Fitting a nanobody to a MogA/MoaB protein

A phenylalanine on one of the target's helices is the landmark of this site, where helices, a strand and loop residues come together. The target is a MogA/MoaB family molybdenum cofactor biosynthesis protein from Bacillaceae, and the binder is a 113-residue nanobody, numbered sequentially along its chain. Nothing here is measured in a laboratory: structures and outcomes alike are computed.

Target: MWKVVVITVSNSVFQRKKPADTAVQIISCLHDCLNLHDGLKDSTISQDCVPDEIETIRETLIQWIDRERADLIITTGGTGLSRDDVTPEATRQVIDRFIPGMAEEMRRMALQTSRRAMLTRGLAGTRGNSLIINLPGSPESALTCLHAIHDQLLHALQVLQEDREQLAKEHKEIW

Starting nanobody: QVQLVESGGGLVQPGRSLRLSCAASGYFPEIKSMAWYRQAPGKQRELVASIFFWGKTKYADSVKGRFTISRDNGKNTVYLQMNSLKPEDTAVYYCNVIFAGYWGQGTQVTVSS

In silico complex, binder last:
């Protein structure tokens, strides 16, 4: 039922210099969080990777949402303060509506283990009926953030899916 | 189950061309973002060219203007056209899905007088 993609934003992974370990761990957590083992027979989790470049990130997000109709897009990496960290800026260009509470809760939970979490710039929001969430690049940080919001992911996806189905029903009735 | 197999390498003189192929050995049910990488002896593997699943391409500066990555969706094949080859292009060339962590045997390209 759900089409999910985890996108690694990393120059070093894109160049094949380092493994994409964080994405593997995120995918494992998503299987549990979304009940993909038990109830969602046609659901998929895909992977992708892009360099730390605003235009490439933006285009990739748009293609996964508008062309591939992904329901959930998770990025990992590019959320810090370094010059190359541009994922939030690219994501901002894609999002229609922000969900500040998700970003606040991820940061609140991360602050319990590291005060450096106040420097993270990751966003959460929607484009149309798709949910987009920025996670940090390290496995520990990404899983902490994902854990902070995991109990709301399925509900959020269900709300967005119901709205999409209602809009499609209304469109067919006009035609 | 599905393997991507590189072919088309060989020994050529500087200035000549080669075309590498990356073909699936089975059914390849969806188009993915693909890339060519190369590794010269004693060096780290480097990205050469990439093609995103929607068709956009990117190239390493060292090959820009000389190499072209392309895809034949009907044959599930990705190609690397290498023109104006130089001795520094000598390497084993690999294709793969951009995020994959494993590597096949590759295809040897040797550019030598």
């Amino acid at each position: 039922m759900w089409k999910v993609v985890v996108i690694t934003v990393s120059n070093s992974v894109f160049q094949r210099k380092k493994p994409a370990d964080t994405a593997v761990q995120i995918i494992s957590c998503l299987h549990d969080c979304l009940n993909l083992h038990d109830g969602l027979k046609d659901s998929t989790i895909s992977q992708d990777c892009v360099p730390d470049e605003i235009e490439t990130i933006r285009e990739t997000l748009i293609q996964w949402i508008d062309r591939e109709r992904a329901d959930l897009i998770i990025t990992t990496g590019g959320t810090g303060l370094s010059r190359d960290d541009v994922t939030p800026e690219a994501t901002r260009q894609v999002i229609d509506r922000f969900i500040p509470g998700m970003a606040e809760e991820m940061r609140r939970m991360a602050l319990q283990t590291s005060r450096r979490a106040m420097l993270t710039r990751g966003l959460a929001g929607t484009r149309g009926n798709s949910l987009i969430i920025n996670l940090p690049g390290s496995p520990e940080s990404a899983l902490t953030c994902l854990h902070a919001i995991h109990d709301q992911l399925l509900h959020a996806l269900q709300v967005l899916q119901e709205d999409r189905e209602q809009l499609a029903k209304e469109h067919k009735e006009i035609w | 189950q599905v393997q991507l197999v590189e072919s088309g390498g060989g020994l050529v003189q500087p200035g000549r061309s080669l075309r590498l192929s990356c073909a699936a050995s089975g059914y390849f049910p969806e188009i993915k973002s693909m890339a060519w990488y190369r590794q010269a002896p004693g060096k780290q593997r480097e990205l050469v060219a990439s093609i995103f699943f929607w068709g956009k391409t990117k190239y390493a500066d060292s090959v820009k203007g000389r190499f072209t990555i392309s895809r034949d969706n009907g044959k599930n094949t990705v190609y690397l056209q290498m023109n104006s080859l130089k001795p520094e292009d000598t390497a084993v060339y690999y294709c793969n899905v951009i995020f994959a962590g494993y590597w096949g045997q590759g295809t040897q390209v040797t550019v030598s007088s």

That phenylalanine, F14, touches the binder's L47, F52 and I98. The binder's CDR2 loop lies against the target helix spanning T56 to E68, while CDR3 meets the strand at Q47 to C49 and the loop residue R16. Every mutation is in the binder, and each mutant is compared with the baseline, the best design so far.

The interface after W54S is predicted to be far less stable. This CDR2 tryptophan lies across the target's E59, T60 and Q63. Serine offers little surface in its place, which may be why the mutant has no reliably modelled position on the target.

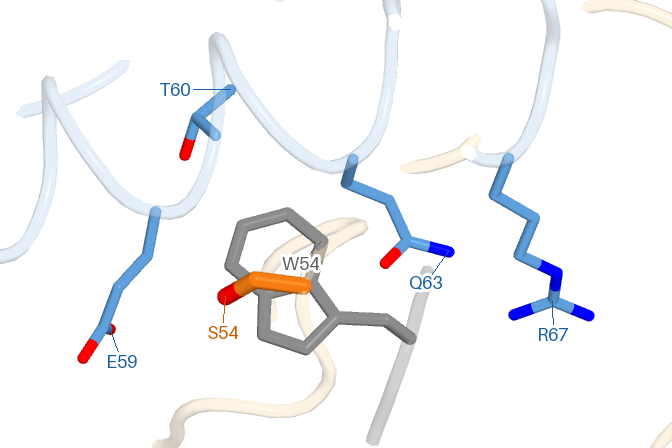
W54S beside target E59, T60 and Q63, with the old side chain gray, the new one orange and target residues blue. Here and below, any dashes link polar atoms that lie close in one sampled model; the text follows the consensus of the predictions, so the two can differ.

What S33Y and K56N do together is greatly reduce predicted binding. S33 in CDR1 only grazes the target's D48, while K56 in CDR2 forms a salt bridge with its E59. Crowding by tyrosine or loss of the charge could explain the uncertain docking that follows.

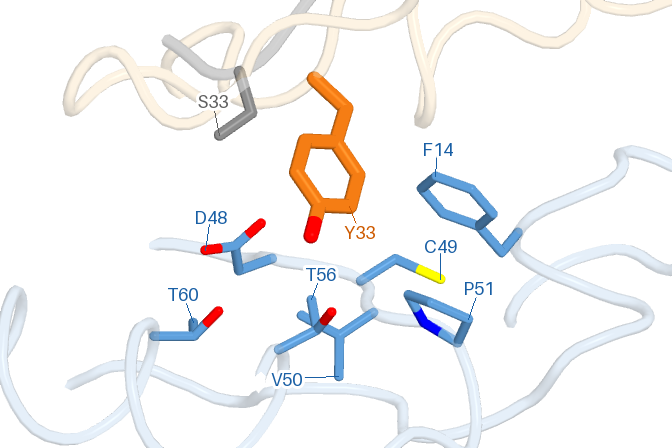
S33Y near target F14, D48 and C49.

As for W54Q with K58N, the binder is expected to bind far worse. The pair removes the ring on the target helix and the CDR2 lysine that pairs with target E53. No dependable complex emerges, and the two effects cannot be separated.

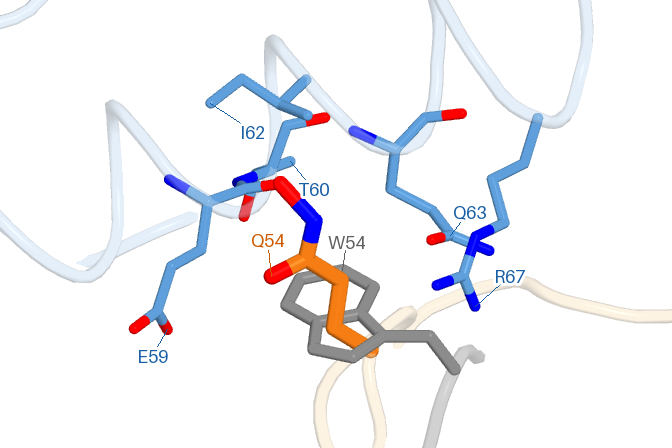
W54Q near target E59, T60 and Q63.

After F53Y, the modelled interface is far less stable. F53 in CDR2 nestles against the target's Q63, W64 and E68. One added hydroxyl leaves the binder's placement in doubt, suggesting little tolerance for extra length or polarity here.

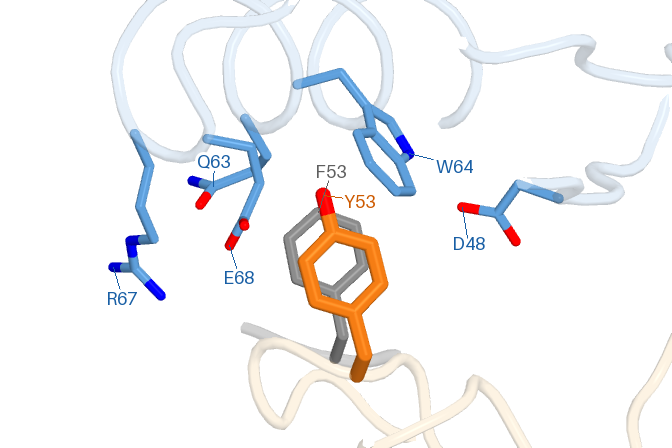
F53Y near target Q63, W64 and E68.

What G101V does is leave predicted binding about as it was. Glycine and valine at this CDR3 position both merely brush the target's R16, so the added bulk apparently finds nothing to grip. The baseline keeps glycine.

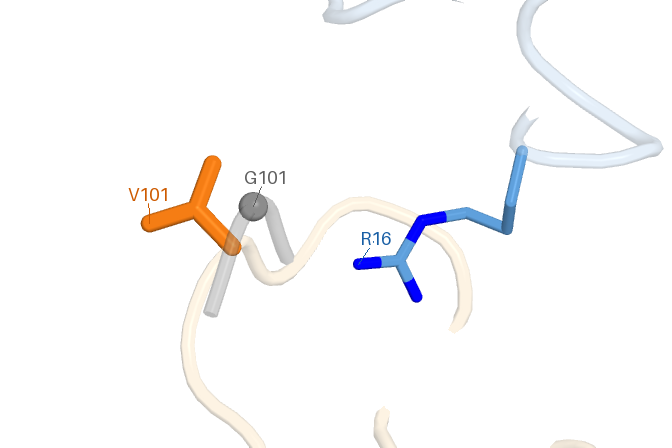
G101V beside target R16.

As for F99G, the binder is predicted to bind worse. The CDR3 phenylalanine rests on the target's Q47 and D48. Glycine removes that cover and may loosen the loop, and the docking becomes uncertain.

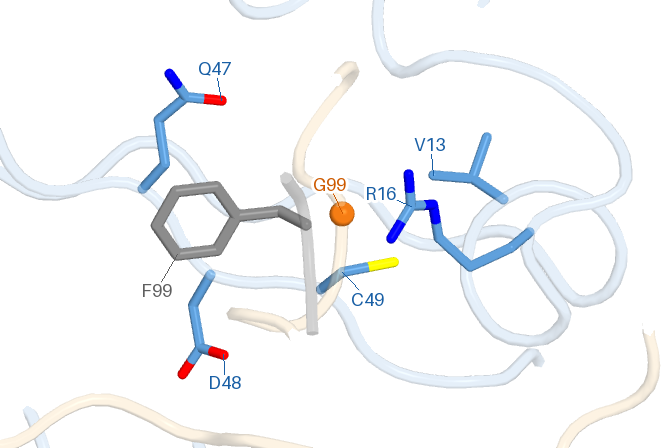
F99G near target Q47, D48 and C49.

The interface after F53L is computed to be far less stable, with no trustworthy arrangement of the two proteins. Leucine is hydrophobic, but probably cannot reproduce the flat ring's fit against the target's Q63, W64 and E68.

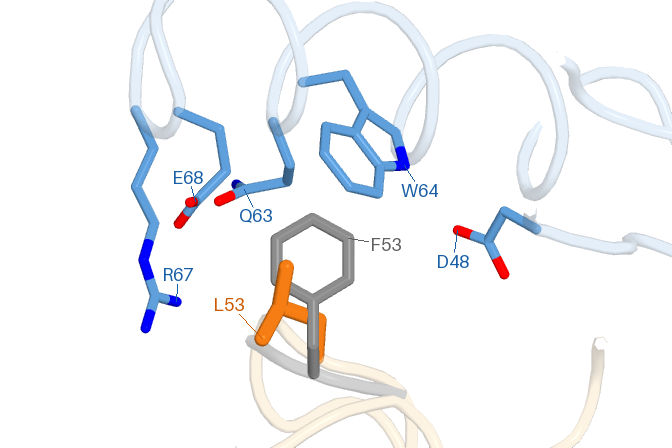
F53L, laid onto the earlier design's pose, near target Q63, W64 and E68.

What F52I does is sharply reduce predicted binding. F52 in CDR2 spans the target's F14 and T56. Branched isoleucine may be the wrong shape to reach both, although the complex is too uncertain to show this.

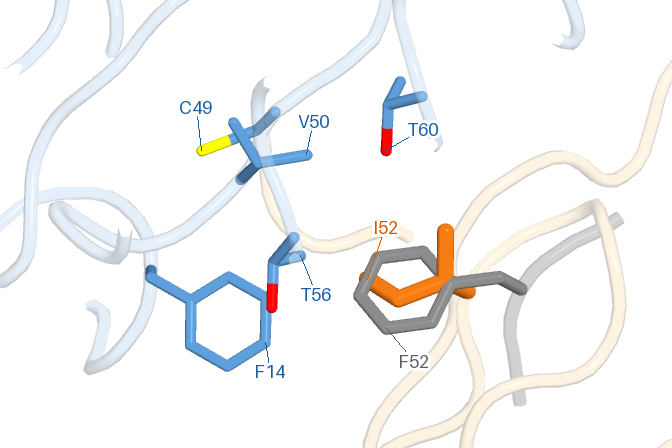
F52I near target F14, V50 and T56.

As for W54N, the binder is expected to bind far worse, and finds no clear seat. Like serine, asparagine is small and polar, and presumably covers too little of the target's E59, T60 and Q63.

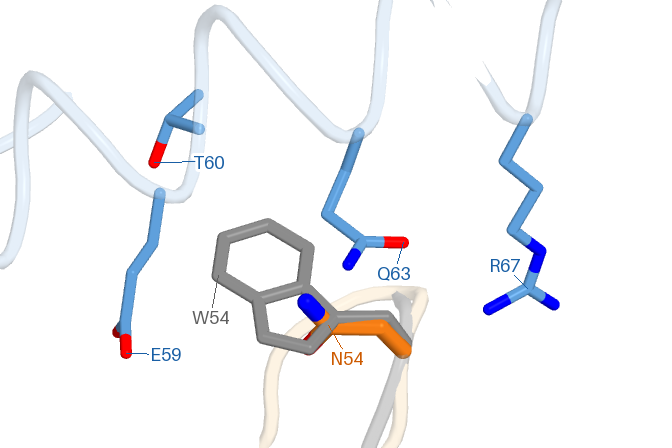
W54N, laid onto the earlier design's pose, near target E59, T60 and Q63.

With F53A, the predicted interface is far less stable. A methyl group would leave most of the ring's space beside the target's Q63, W64 and E68 empty, and no convincing complex forms.

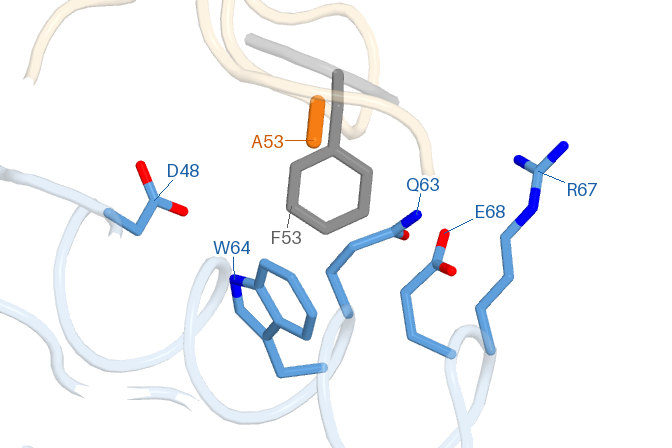
F53A near target Q63, W64 and E68.

What F53P and G101R do together is greatly weaken modelled binding, leaving the placement unresolved. Proline removes the ring beside target W64 and constrains CDR2, while arginine brings positive charge near target R16. Earlier results make position 53 the likelier cause, but neither mutation is isolated.

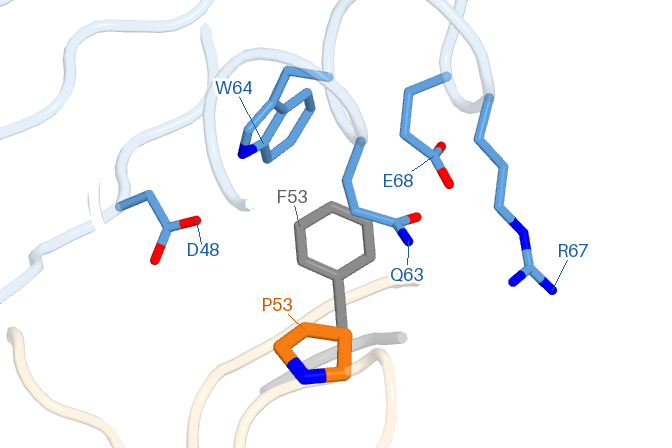
F53P near target Q63, W64 and E68.

As for F52H, the binder is predicted to bind far worse, with no settled docking. Histidine keeps a ring but is smaller and more polar. Taken with isoleucine, this suggests that the target's F14 and T56 favor a ring that is also nonpolar.

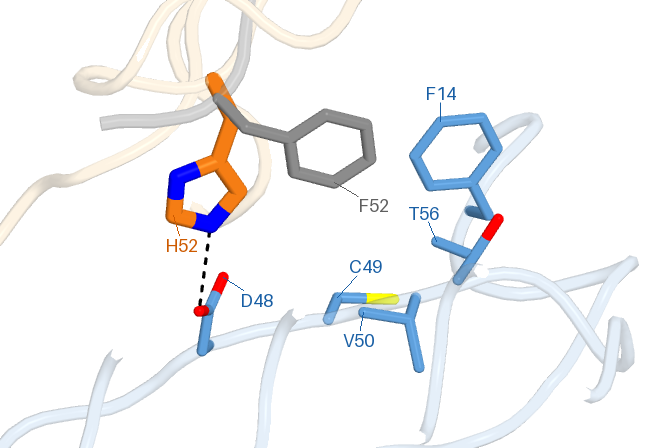
F52H near target F14, V50 and T56.

The interface after F53T with W54Y is predicted to be less stable. Both rings lying on the target helix from E59 to E68 change at once, one to a small polar group and one to a narrower ring. The resulting model is too doubtful to assign contacts.

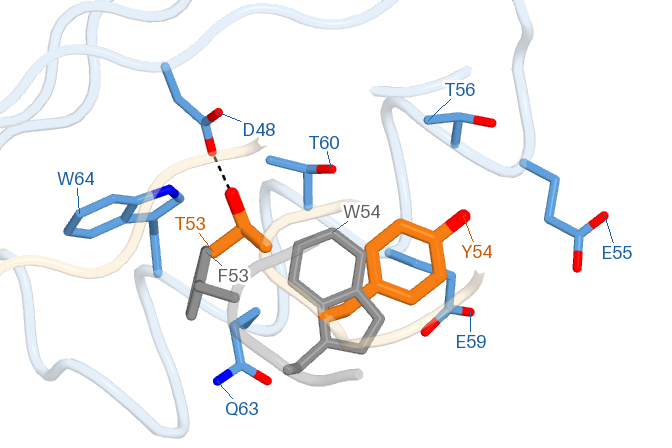
F53T and W54Y near target E59, T60, Q63 and W64.

What I98K does is sharply reduce computed binding. I98 in CDR3 sits against the target's F14 and C49, and its backbone hydrogen-bonds to target R16. Lysine plausibly forces a charge into a nonpolar spot, and no reliable complex remains.

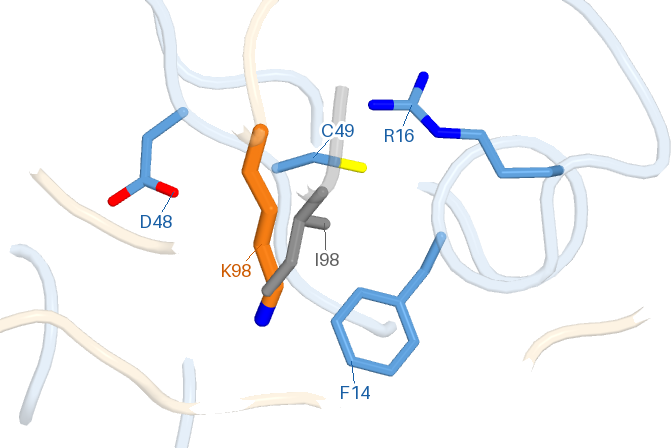
I98K near target F14, R16 and C49.

As for W54Y alone, the binder is predicted to bind better, and this mutant becomes the baseline. Tyrosine keeps the contacts with target E59, T60 and Q63 and adds a hydrogen bond to T60. The binder's E30 also gains one to target S46. A ring with a polar tip seems to suit this polar stretch of helix, and the preceding double mutant's loss now points to F53T.

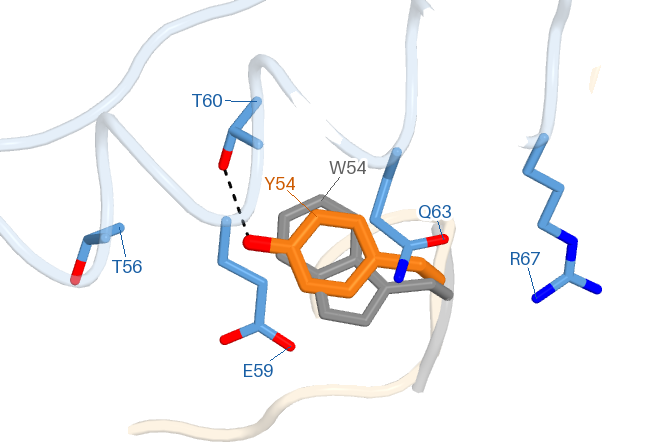
W54Y near target E59, T60 and Q63.

The interface after G101D is predicted to be more stable, and the mutation joins W54Y in the baseline. Aspartate, like glycine, hardly reaches the target's R16, and the bond from binder E30 to target S46 disappears, so direct contacts do not explain the gain. Longer-range attraction to the arginine is one possibility, consistent with uncharged valine making no difference.

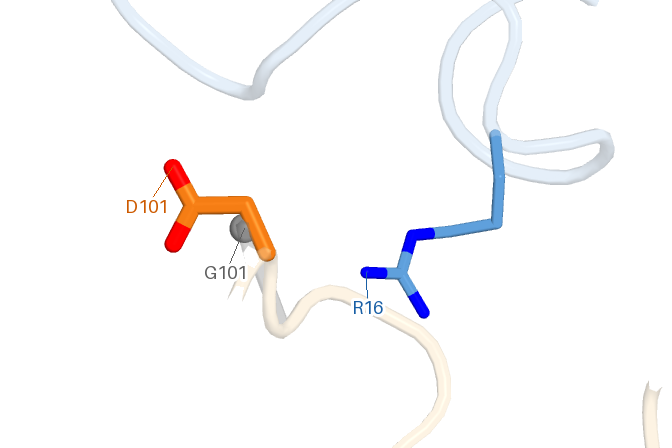
G101D beside target R16.

What S33T and I98V do together is boost predicted binding, and both are carried forward. Threonine keeps the hydrogen bond that S33 makes to target D48 in the baseline, and valine keeps the contacts with target F14 and C49. The binder's E30 regains its bond to target S46, and its Y37 now touches Q15 and hydrogen-bonds to the F14 backbone. Binder K56 loses a hydrogen bond to target T56. These small changes may let the surfaces settle better, but neither can claim the credit alone.

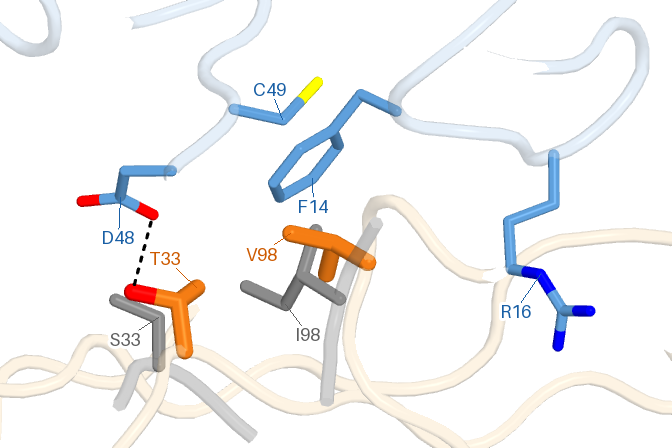
S33T and I98V near target F14, D48 and C49.

As for A100Y, the binder is expected to bind worse, so alanine stays. Either residue at this CDR3 position hydrogen-bonds through its backbone to the target's R16. With tyrosine, R16 gains backbone bonds from binder V97 and V98 but loses one from Y102, and binder Y37 loses touch with target Q15. The ring seems to rearrange this corner without adding a useful contact of its own.

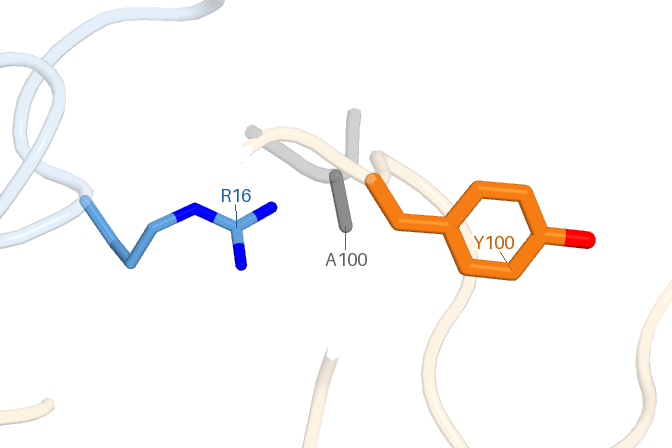
A100Y beside target R16.

The best design overall carries S33T, W54Y, I98V and G101D. It is predicted to bind far better than the starting nanobody, and its interface is modelled with confidence.

Final nanobody: QVQLVESGGGLVQPGRSLRLSCAASGYFPEIKTMAWYRQAPGKQRELVASIFFYGKTKYADSVKGRFTISRDNGKNTVYLQMNSLKPEDTAVYYCNVVFADYWGQGTQVTVSS

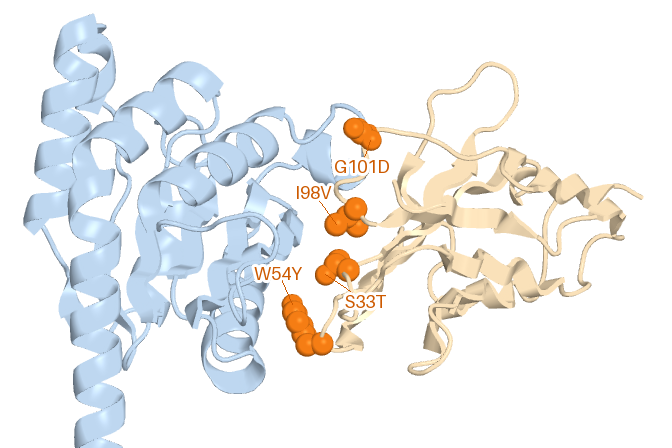
The final complex, with the target pale blue, the binder pale orange and side chains that differ from the start as orange spheres.

For this target, the predictions favor an aromatic CDR2: phenylalanine at 52 against the target's F14 and T56, phenylalanine at 53 beside its W64, and tyrosine at 54 bonding to its T60. In CDR3 they favor valine or isoleucine at 98 against the target's F14 and C49, and phenylalanine at 99 over its strand. Near the target's R16, they prefer alanine at 100 and aspartate at 101. A small hydroxyl side chain at 33 reaches target D48, and lysines at 56 and 58 pair with target E59 and E53, although none of these three positions is tested alone.

The predictions disfavor every replacement tried at 52 and 53, even similar ones, as well as small polar residues at 54, lysine at 98, glycine at 99 and a bulky ring at 100.